# Mutating a minibinder against an Actinomycetota phosphotransferase

The starting design is a 93-residue helical minibinder set against a phosphotransferase from Actinomycetota. All structures and binding outcomes here are computed, not measured.

Target sequence: MPLSKVHDKDLLWSLVNQDSDEPVLLVGNVTVGLVRIGDTVRRPAMQWSKSVDALLTHFQDVGFKGAPRALGYDENGRQVLSFEEGFVDPDPSDLDTTRLMQVGRVIRKLHDASSSFSVPAGSVWNVAIAPDAEDLICHHDLAPWNLVRTPTQLTFIDWDGAGPGSRLWDLAYAAHGFVPLSPVATRSDDDASQRLAALIEGYGLDRQDRSRLLDMLSSRIRSMYDLLRSGHERGAQPWARLWDEGHGATWQIDSVYVDDRRKIWAKALGVADTPTA

Starting design: MLEELEKIMDYLEEKLDSNDSDFSKKMKKELKEVRKKLREAYEEYEENSDDGDDEEAEEEFEEQVREVMREFFRLNRRWYYYEKYQDYYDYNS

Co-folded model of the target and the binder:
């Protein structure tokens, strides 16, 4: 029986928090019908699920441990992934610069692992925003809300939006979420600068790529505003709902914040500040 | 714009009211404080505008609304991601 017919949130909540092998129905902002069964997560198969599975299987094959494992499909045709136990906090406040450096290292390992992936012919992806380049398969939502933490492991979850991109396009998005590059965080300019520097030191970029990243930060953030605005205008979900909930304004505010402080980011990245017109 | 801000605040309040976690209770309290600040900004603006210094009143009102918006969007972002992951992961509150 398809879970798409289960929309009673109160009934769903009565099934949550069972410590058993019984199905636990999960409801997310972007995905409906997620179910936890023991150490696995099950979700309805989508056109891109097999492509994502191939990528995750490749990560397993090359020994990259910072992503869920693809475990096949169940008898109901659902995609099966490992459940990643740990702590998730969408507020990056308790990530100090040492941990941010570790986040940068994991993103670097993720990109390096992806760079050796031979994309199968006929792969289908669900990339919401056309990337600046198609060099490798990227996550496209590297952020604290997708980072599962344990004392010994950092794991990025929710690969449903993965697809072609570039290292810098993906990293610019991560910088937004992890620093964070937002005036609502109430961080001093010096603190934000040190946090950006730590993240990028962990990842490892040469001067040329640091300069390219600097030029990309604001436009990458603004691309999310443009996505939500366009979705609102077209009635396309989930973007129209996210716009109605006020998230477009947040992305717009953050992009302006980044533009207004370009010199601070240039200093953090050890590169020249390019004058704007 | 203020009508749209109040509409999205109503949206968040409805979501918080339908959830009975300790996290949602904390956020309801924070949202009430943010909404109180907005009401106080309106009341102060009306008083100052009646005194005939409209330009200074508008500037102060705009600054207060910007602060309210920053506080609200912090809450809105936090709730969006809490709701997305509350079924998988333990959030330390």
């Amino acid at each position: 029986m398809p879970l798409s017919k289960v929309h009673d949130k109160d009934l769903l909540w009565s099934l949550v928090n069972q410590d058993s092998d019984e199905p636990v129905l999960l409801v997310g902002n972007v995905t409906v019908g997620l179910v936890r069964i023991g150490d696995t997560v099950r979700r309805p198969a989508m056109q891109w699920s097999k492509s994502v599975d191939a990528l995750l299987t490749h990560f397993q094959d090359v020994g990259f441990k910072g992503a869920p494992r693809a475990l096949g499909y169940d008898e109901n045709g659902r995609q099966v992934l490992s459940f990643e136990e740990g702590f998730v906090d969408p507020d990056p406040s308790d990530l100090d610069t040492t941990r941010l450096m570790q986040v940068g290292r994991v993103i670097r390992k993720l990109h390096d692992a992806s760079s050796s992936f031979s994309v199968p012919a006929g792969s289908v992806w669900n990339v919401a925003i056309a990337p600046d380049a198609e060099d490798l398969i990227c996550h496209h939502d590297l952020a604290p809300w997708n980072l599962v933490r344990t004392p010994t492991q950092l794991t990025f979850i929710d690969w449903d939006g993965a697809g072609p991109g570039s290292r810098l396009w993906d990293l610019a998005y991560a910088a937004h979420g992890f620093v964070p590059l937002s005036p609502v965080a109430t961080r001093s300019d010096d603190d934000a600068s040190q946090r950006l520097a730590a993240l990028i030191e962990g990842y490892g970029l040469d001067r040329q790529d640091r300069s390219r990243l600097l030029d990309m930060l604001s436009s990458r953030i603004r691309s999310m505003y443009d996505l939500l605005r366009s979705g609102h205008e077209r009635g396309a979900q989930p973007w129209a709902r996210l716009w109605d909930e006020g998230h477009g304004a947040t992305w717009q505010i953050d992009s302006v914040y980044v533009d207004d402080r370009r010199k601070i980011w240039a200093k953090a990245l050890g590169v020249a500040d390019t004058p704007t017109a | 714009m203020l009508e749209e801000l109040e509409k999205i605040m109503d949206y968040l309040e409805e979501k918080l009211d339908s959830n009975d976690s300790d996290f949602s209770k904390k956020m309801k309290k924070e949202l009430k404080e943010v909404r109180k600040k907005l009401r106080e900004a309106y009341e102060e603006y009306e008083e100052n505008s009646d005194d005939g210094d409209d330009e200074e009143a508008e500037e102060e009102f705009e600054e207060q609304v910007r602060e309210v918006m920053r506080e609200f969007f912090r809450l809105n972002r936090r709730w969006y991601y809490y709701e997305k992951y509350q079924d998988y992961y333990d959030y330390n509150s």

The binder's first helix lies against the target's Glu245. Its third helix reaches the target's Val184, His247 and Trp145, and its tyrosine-rich tail rests on the target's Phe83, Val88 and Ile157. Each new design is compared with the parent, the best design so far.

## 1. R70K

Is there any predicted binding benefit from R70K?

No benefit, no harm. The binder's Arg70, in the third helix, rests against the target's Val184, whereas lysine only grazes Pro183 and Val184. The binder shifts, and its Lys84 loses a salt bridge to the target's Asp158, without evident cost. The parent stays.

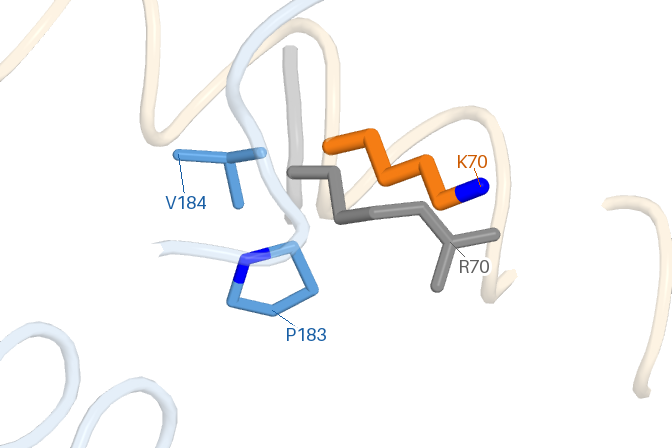
R70K near the target's Pro183 and Val184, with the old side chain gray, the new one orange and target residues blue. Dashes in these pictures mark polar contacts in a single prediction; the text goes by what most predictions agree on, which may be fewer bonds.

## 2. R66I and M69F

Compared with the parent, do R66I and M69F improve predicted binding?

No, it is on a par. Neither third-helix position touches the target steadily before or after, so the new hydrophobic side chains apparently find nothing to cover. The binder moves, trading some contacts for others, and neither mutation is kept.

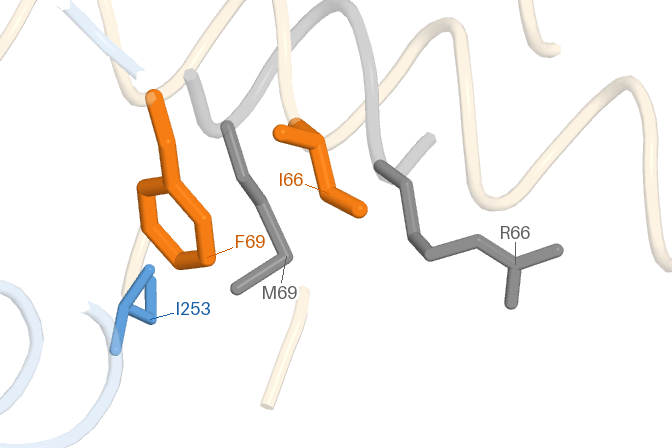
R66I and M69F, shown with the target's Ile253.

## 3. E3K, E62K and R66I

Is the design with E3K, E62K and R66I expected to keep, gain or lose binding?

It is likely to gain binding. The binder repositions, and three previously idle positions engage. Lys3, in the first helix, pairs with the target's Asp21. In the third helix, Lys62 pairs with the target's Asp10 and leans on Trp13, while Ile66 meets the target's Lys9 and Leu12.

Replacing acids with lysines plausibly suits this acidic stretch of target, though no mutation can be credited alone. This design becomes the parent.

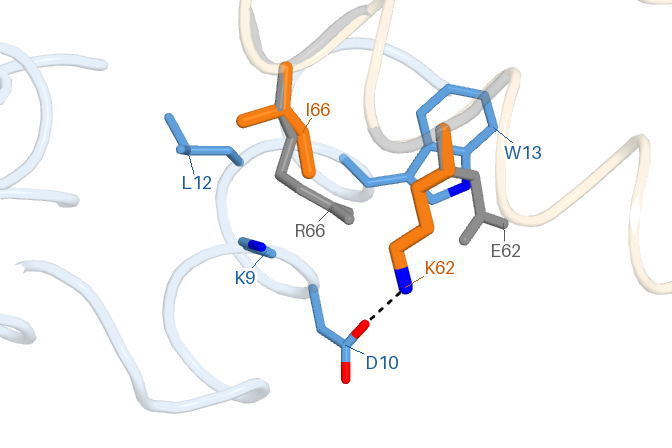
E62K and R66I with the target's Lys9, Asp10, Leu12 and Trp13, the old binder laid onto the new pose.

## 4. L2Q, K62D and Y85F

What happens to predicted binding with L2Q, K62D and Y85F?

It likely goes down. Near the binder's N-terminus, Gln2 gives up leucine's hold on the target's Trp13 and Val16. Asp62 loses both the Asp10 salt bridge and the Trp13 contact. Phe85, in the third helix, still touches the target's Ile157 but lacks the hydroxyl for hydrogen bonds to Asn146 and Asp158. These losses cannot be weighed separately, and the parent stands.

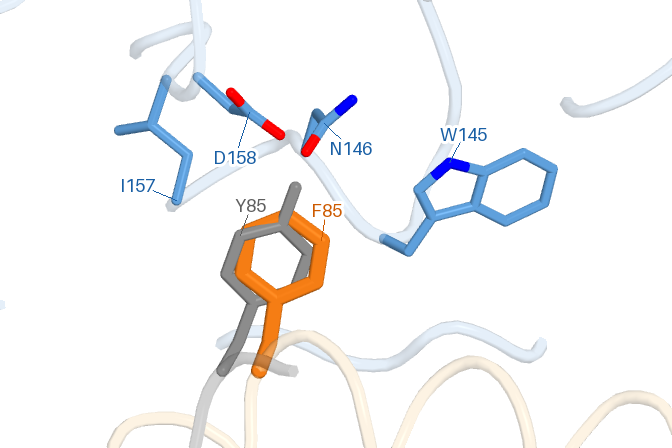
Y85F beside the target's Trp145, Asn146, Ile157 and Asp158.

## 5. E4R, Y11R and K62E

Is the predicted effect of E4R, Y11R and K62E on affinity enhancing, neutral or detrimental?

Detrimental. In the first helix, Arg4 gains a salt bridge to the target's Asp19, but Arg11 loses tyrosine's contact with the target's Leu26 and its hydrogen bond to Glu245. Glu62 still touches the target's Trp13 but cannot pair with Asp10. The losses seem to outweigh the gain, so none of these mutations is retained.

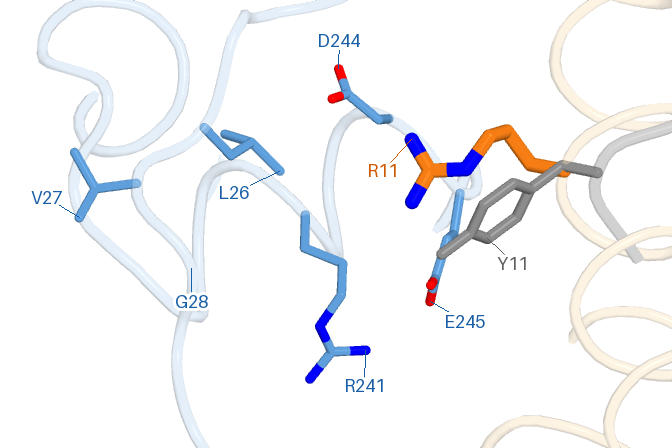
Y11R with the target's Leu26, Arg241, Asp244 and Glu245.

## 6. K7R and Y88W

Is the design with K7R and Y88W a predicted improvement or regression?

A regression. The first helix's position 7 swaps a hydrogen bond to the target's Glu22 backbone for one to the Asp244 backbone. In the tail, Tyr88 nestles among the target's Phe83, Glu84, Val88, Val148 and Ile157, while tryptophan keeps only Ile157 as the binder shifts. The larger ring may fit poorly, though its effect is not isolated. The parent is unchanged.

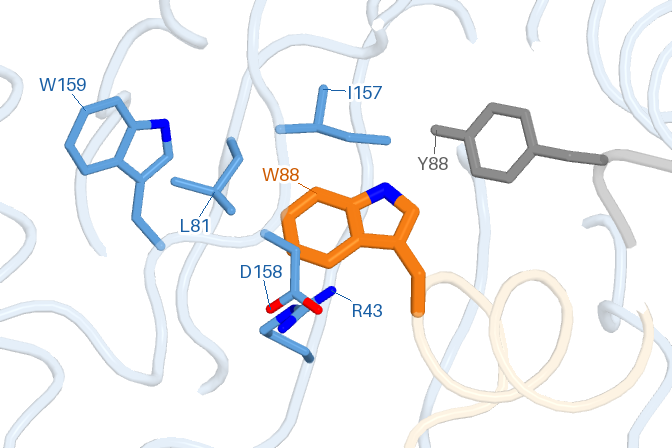
Y88W with the target's Arg43, Ile157 and Trp159, the old binder laid onto the new pose.

## 7. Y85A

Does Y85A bring any predicted binding benefit?

Neither benefit nor harm. Alanine abandons the hydrogen bonds to the target's Asn146 and Asp158 and merely brushes Val88. The binder resettles, bringing its Phe73 against the target's Ile253, which may compensate. The binder's Tyr85 thus looks dispensable, suggesting that design 4 suffered from its other mutations. The parent remains.

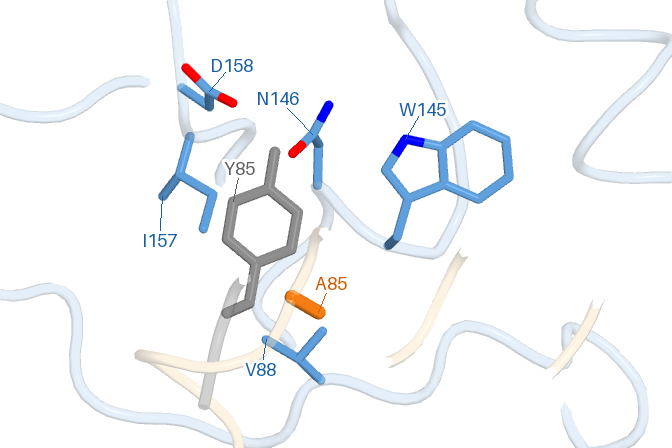
Y85A with the target's Val88, Asn146, Ile157 and Asp158.

## 8. Y11D, V65F and Y91N

Do Y11D, V65F and Y91N improve predicted binding over the parent?

No, it declines sharply, and the binder cannot be placed with confidence. In the parent, Tyr11 hydrogen-bonds to the target's Glu245, third-helix Val65 touches the target's Trp13, and the tail's Tyr91 hydrogen-bonds to the target's Glu85. An aspartate near Glu245 could be repelled, and phenylalanine could crowd Trp13, but these are conjectures. All three mutations are dropped.

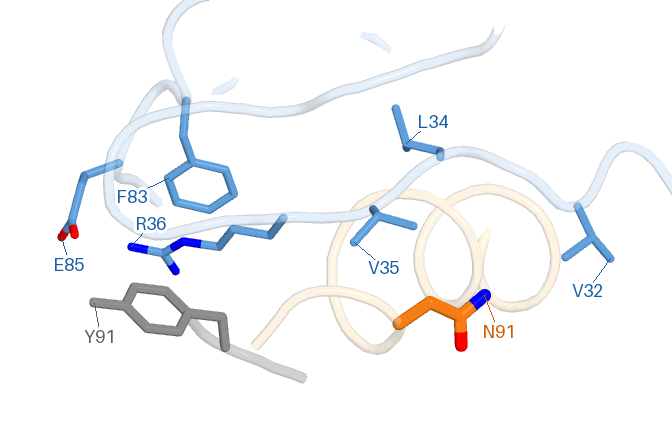
Y91N with the target's Leu34, Phe83 and Glu85, the variant laid onto the earlier design's pose.

## 9. Y91E

Should the Y91E design keep, gain or lose binding?

It is predicted to lose binding. The hydrogen bond to the target's Glu85 disappears, and glutamate finds no stable partner. The binder moves, and its Tyr88 leaves the target's Glu84. This lone mutation suggests that tyrosine helps seat the tail, whereas an acid is ill suited beside the target's glutamates. The parent keeps Tyr91.

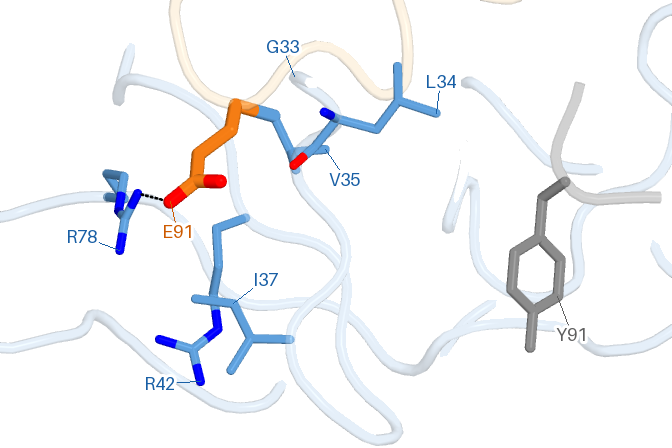
Y91E with the target's Leu34, Arg42 and Arg78, the old binder laid onto the new pose.

## 10. E4H, E14V and K62F

What becomes of predicted binding with E4H, E14V and K62F?

It likely falls. In the first helix, His4 only skims the target, as glutamate did, while Val14 makes firmer contact with the target's Leu26. Phe62 keeps the contact with the target's Trp13 but forfeits the Asp10 salt bridge. Every design replacing Lys62 has fared worse, hinting that its charge helps, although other mutations always came along. The parent carries on.

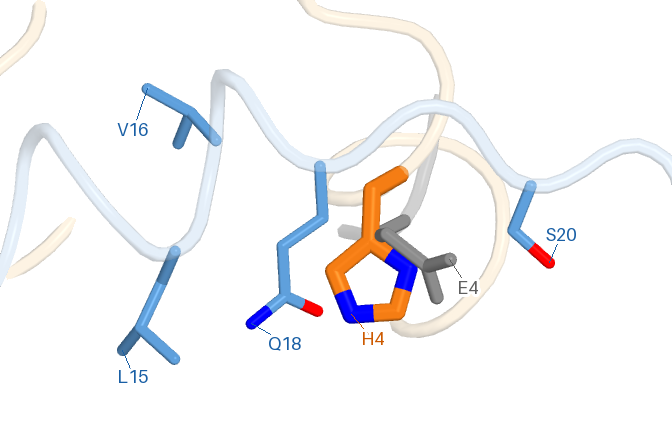
E4H near the target's Leu15, Val16, Gln18 and Ser20.

## 11. Y80F and Y88K

Are Y80F and Y88K predicted to be enhancing, neutral or detrimental?

Strongly detrimental, leaving no reliable model of the complex. The parent's Tyr80, in the third helix, lies against the target's Leu242 and His247, and phenylalanine removes only its hydroxyl. Lys88 replaces a ring with a charge in the largely hydrophobic patch around the target's Phe83. That seems the likelier cause, in keeping with design 6, but it is unproven. Both tyrosines stay.

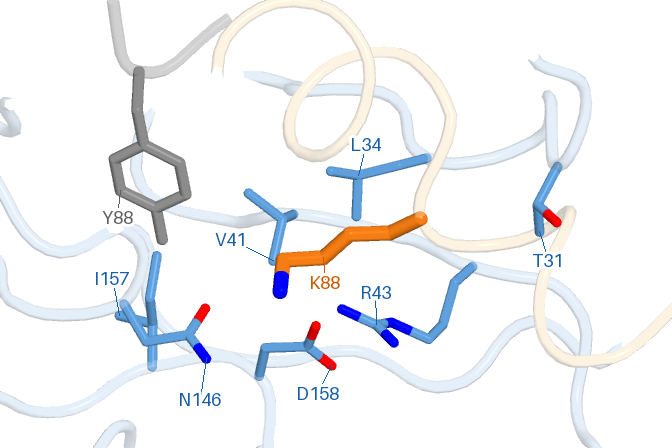
Y88K with the target's Leu34, Val41 and Ile157, the variant laid onto the earlier design's pose.

## 12. E83D and D87E

Do E83D and D87E amount to a predicted improvement or regression?

A regression. Both preserve charge. The binder's position 83, in the third helix, has no steady contact either way, and position 87 in the tail only grazes the target near Leu34, so local contacts do not explain the result. The binder does shift, costing its Arg78 a salt bridge to the target's Asp89 and its Tyr85 its hydrogen bonds. The parent is retained.

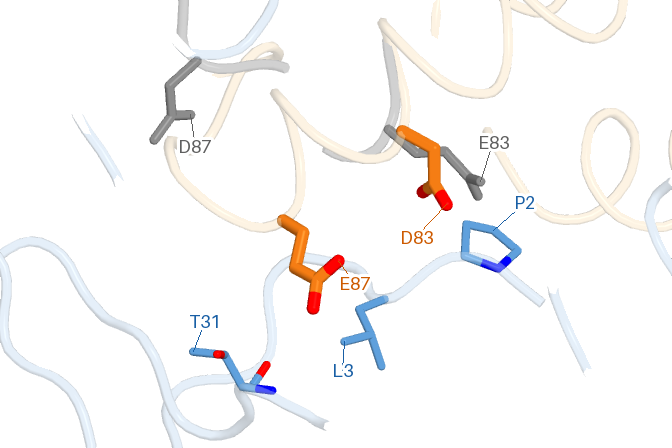
E83D and D87E with the target's Pro2, Leu3 and Thr31, the old binder laid onto the new pose.

## 13. E4F and K7R

Is any binding benefit expected from E4F and K7R?

Yes, a predicted benefit. Where glutamate only brushed the target, Phe4 settles against its Gln18, Ser20 and Ala249. Arg7 trades the bond to the target's Glu22 backbone for hydrogen bonds to Ser20. Elsewhere, the binder's Glu63 gains a salt bridge to the target's Lys9.

The ring may fill space that arginine and histidine used less well. K7R also appeared in the weaker design 6, so its own contribution is uncertain. Both mutations enter the new parent.

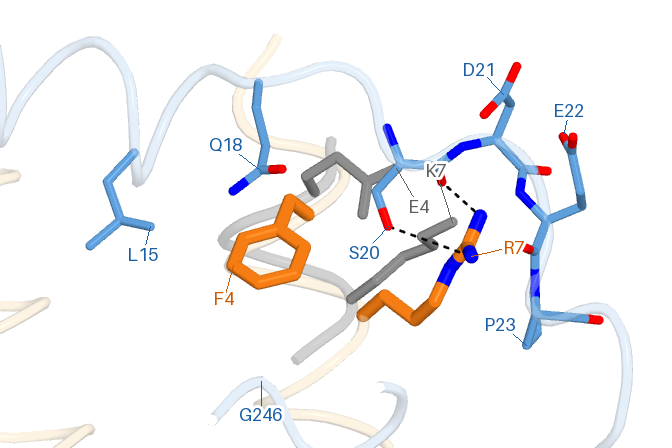
E4F and K7R with the target's Gln18, Ser20, Asp21 and Glu22.

## 14. Y81N

Relative to the parent, does Y81N improve predicted binding?

Yes, it improves. The third helix's Tyr81 touches the target's Pro90 and Trp145 and hydrogen-bonds to the latter. Asparagine keeps both neighbors but bonds to the Trp145 backbone. Its short amide may let the helix sit more comfortably, and the first helix's contacts also rearrange. The gain belongs to this single mutation, which is carried forward.

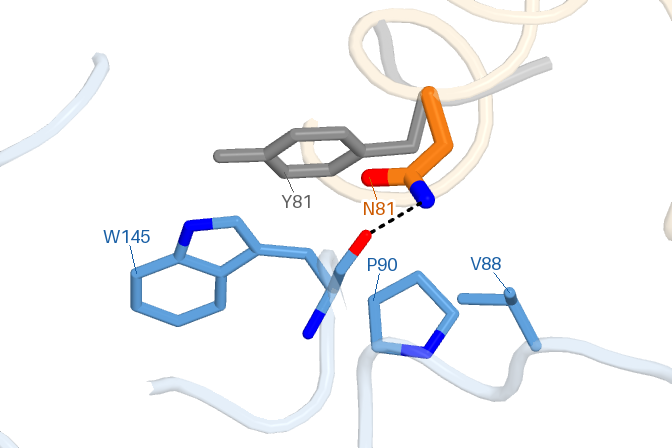
Y81N beside the target's Val88, Pro90 and Trp145.

## 15. M69F and R77M

With M69F and R77M, is the design expected to keep, gain or lose binding?

It is likely to keep it. The binder's Met69 now lies against the target's Leu12, Leu15 and Val16. Phenylalanine holds these too, exchanging Val184 for Thr250. Further along the helix, Met77 keeps arginine's contact with the target's Pro90 and adds Trp145. Both sites appear to tolerate these hydrophobic replacements, but the parent stays.

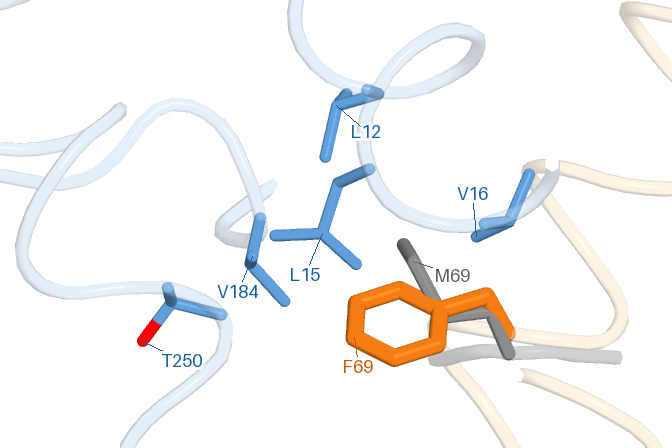
M69F among the target's Leu12, Leu15, Val16, Val184 and Thr250.

## 16. K3S

What happens to predicted binding with K3S?

It likely drops. The binder's Lys3 by now only skims the target's Ser20, and serine's contacts are similarly faint, so they explain little. Lysine may offer longer-range attraction to the target's acidic loop around Asp19 and Asp21. The binder also shifts, and its Glu59 loses a salt bridge to the target's Lys9. Lys3 is kept.

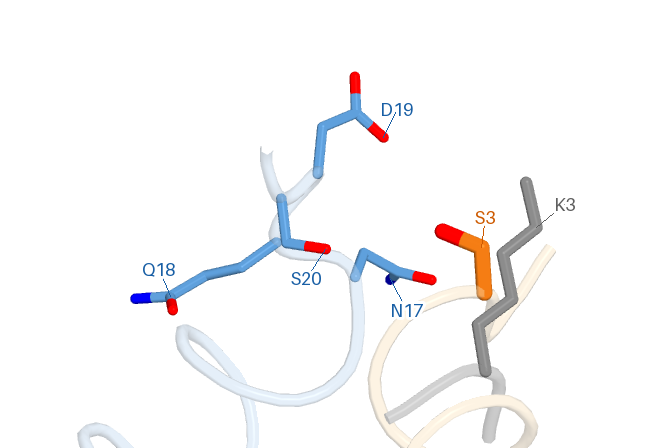
K3S near the target's Asn17, Gln18, Asp19 and Ser20.

## 17. E14A, V65L and Y91S

Is the modelled effect of E14A, V65L and Y91S enhancing, neutral or detrimental?

Markedly detrimental. The binder's position 14 has no steady contact either way, and Leu65 touches the target's Trp13 and Val16 just as valine does. Ser91 loses tyrosine's contacts with the target's Phe87 and Asp89. The binder moves, pulling its Leu2 off Trp13 and Val16. Losing Tyr91 is a plausible cause, given design 9, but the bulkier Leu65 may contribute. The parent stands.

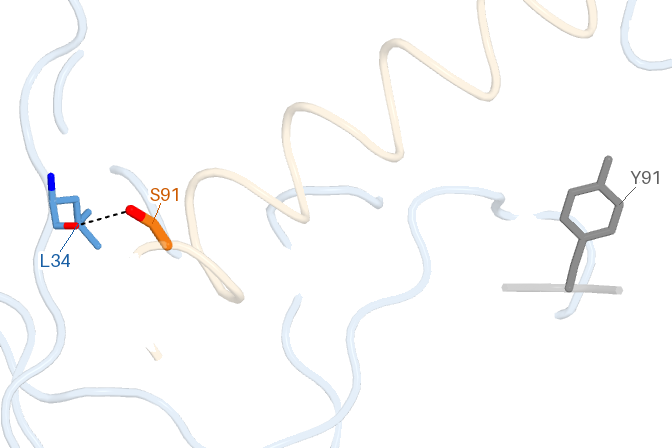
Y91S with the target's Leu34, the old binder laid onto the new pose.

## What the target wants

The best overall is design 14, carrying E3K, E4F, K7R, E62K, R66I and Y81N. Its predicted binding is far better than the starting design's, and its interface is modelled with confidence.

Final design: MLKFLERIMDYLEEKLDSNDSDFSKKMKKELKEVRKKLREAYEEYEENSDDGDDEEAEEEFKEQVIEVMREFFRLNRRWYNYEKYQDYYDYNS

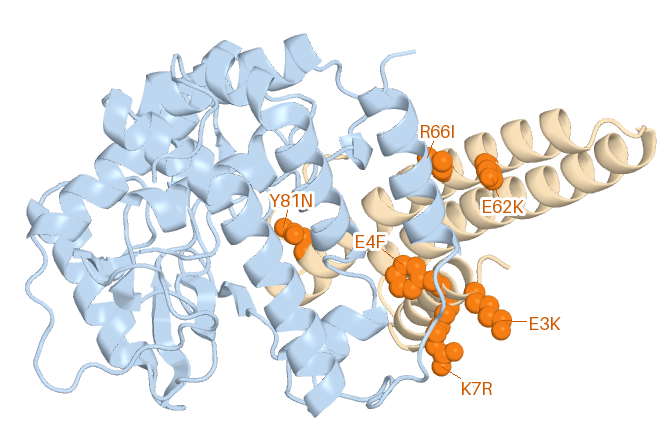
The final complex, with the target pale blue, the binder pale orange and side chains that differ from the start as orange spheres.

The predictions favor covering the target's Leu12, Trp13, Leu15 and Val16 with hydrophobic side chains, here the binder's Leu2, Phe61, Val65, Ile66, Met69 and Phe73. In the first helix, they favor Lys3, Phe4 and Arg7 along the target's acidic loop around Ser20, with Tyr11 near Asp244. Lysine is also preferred at binder position 62, although in the final model it touches the target's Trp13 without the earlier salt bridge.

Farther along the binder, the predictions favor a small amide at 81 to bond with the target's Trp145 backbone, and tyrosines at 88 and 91 to seat the tail near the target's Phe83 and Phe87. The binder's Tyr80 and Tyr89 also make close contacts, though neither was tested alone. Binder positions 69, 70, 77 and 85 tolerated the changes tried in the parents of the time, apart from an unresolved role for Y85F.

The clearest changes to avoid, each predicted to weaken binding on its own, are K3S and Y91E. Evidence from combined mutations also argues against replacing the binder's Tyr11, Lys62 or Tyr88, or enlarging its Val65.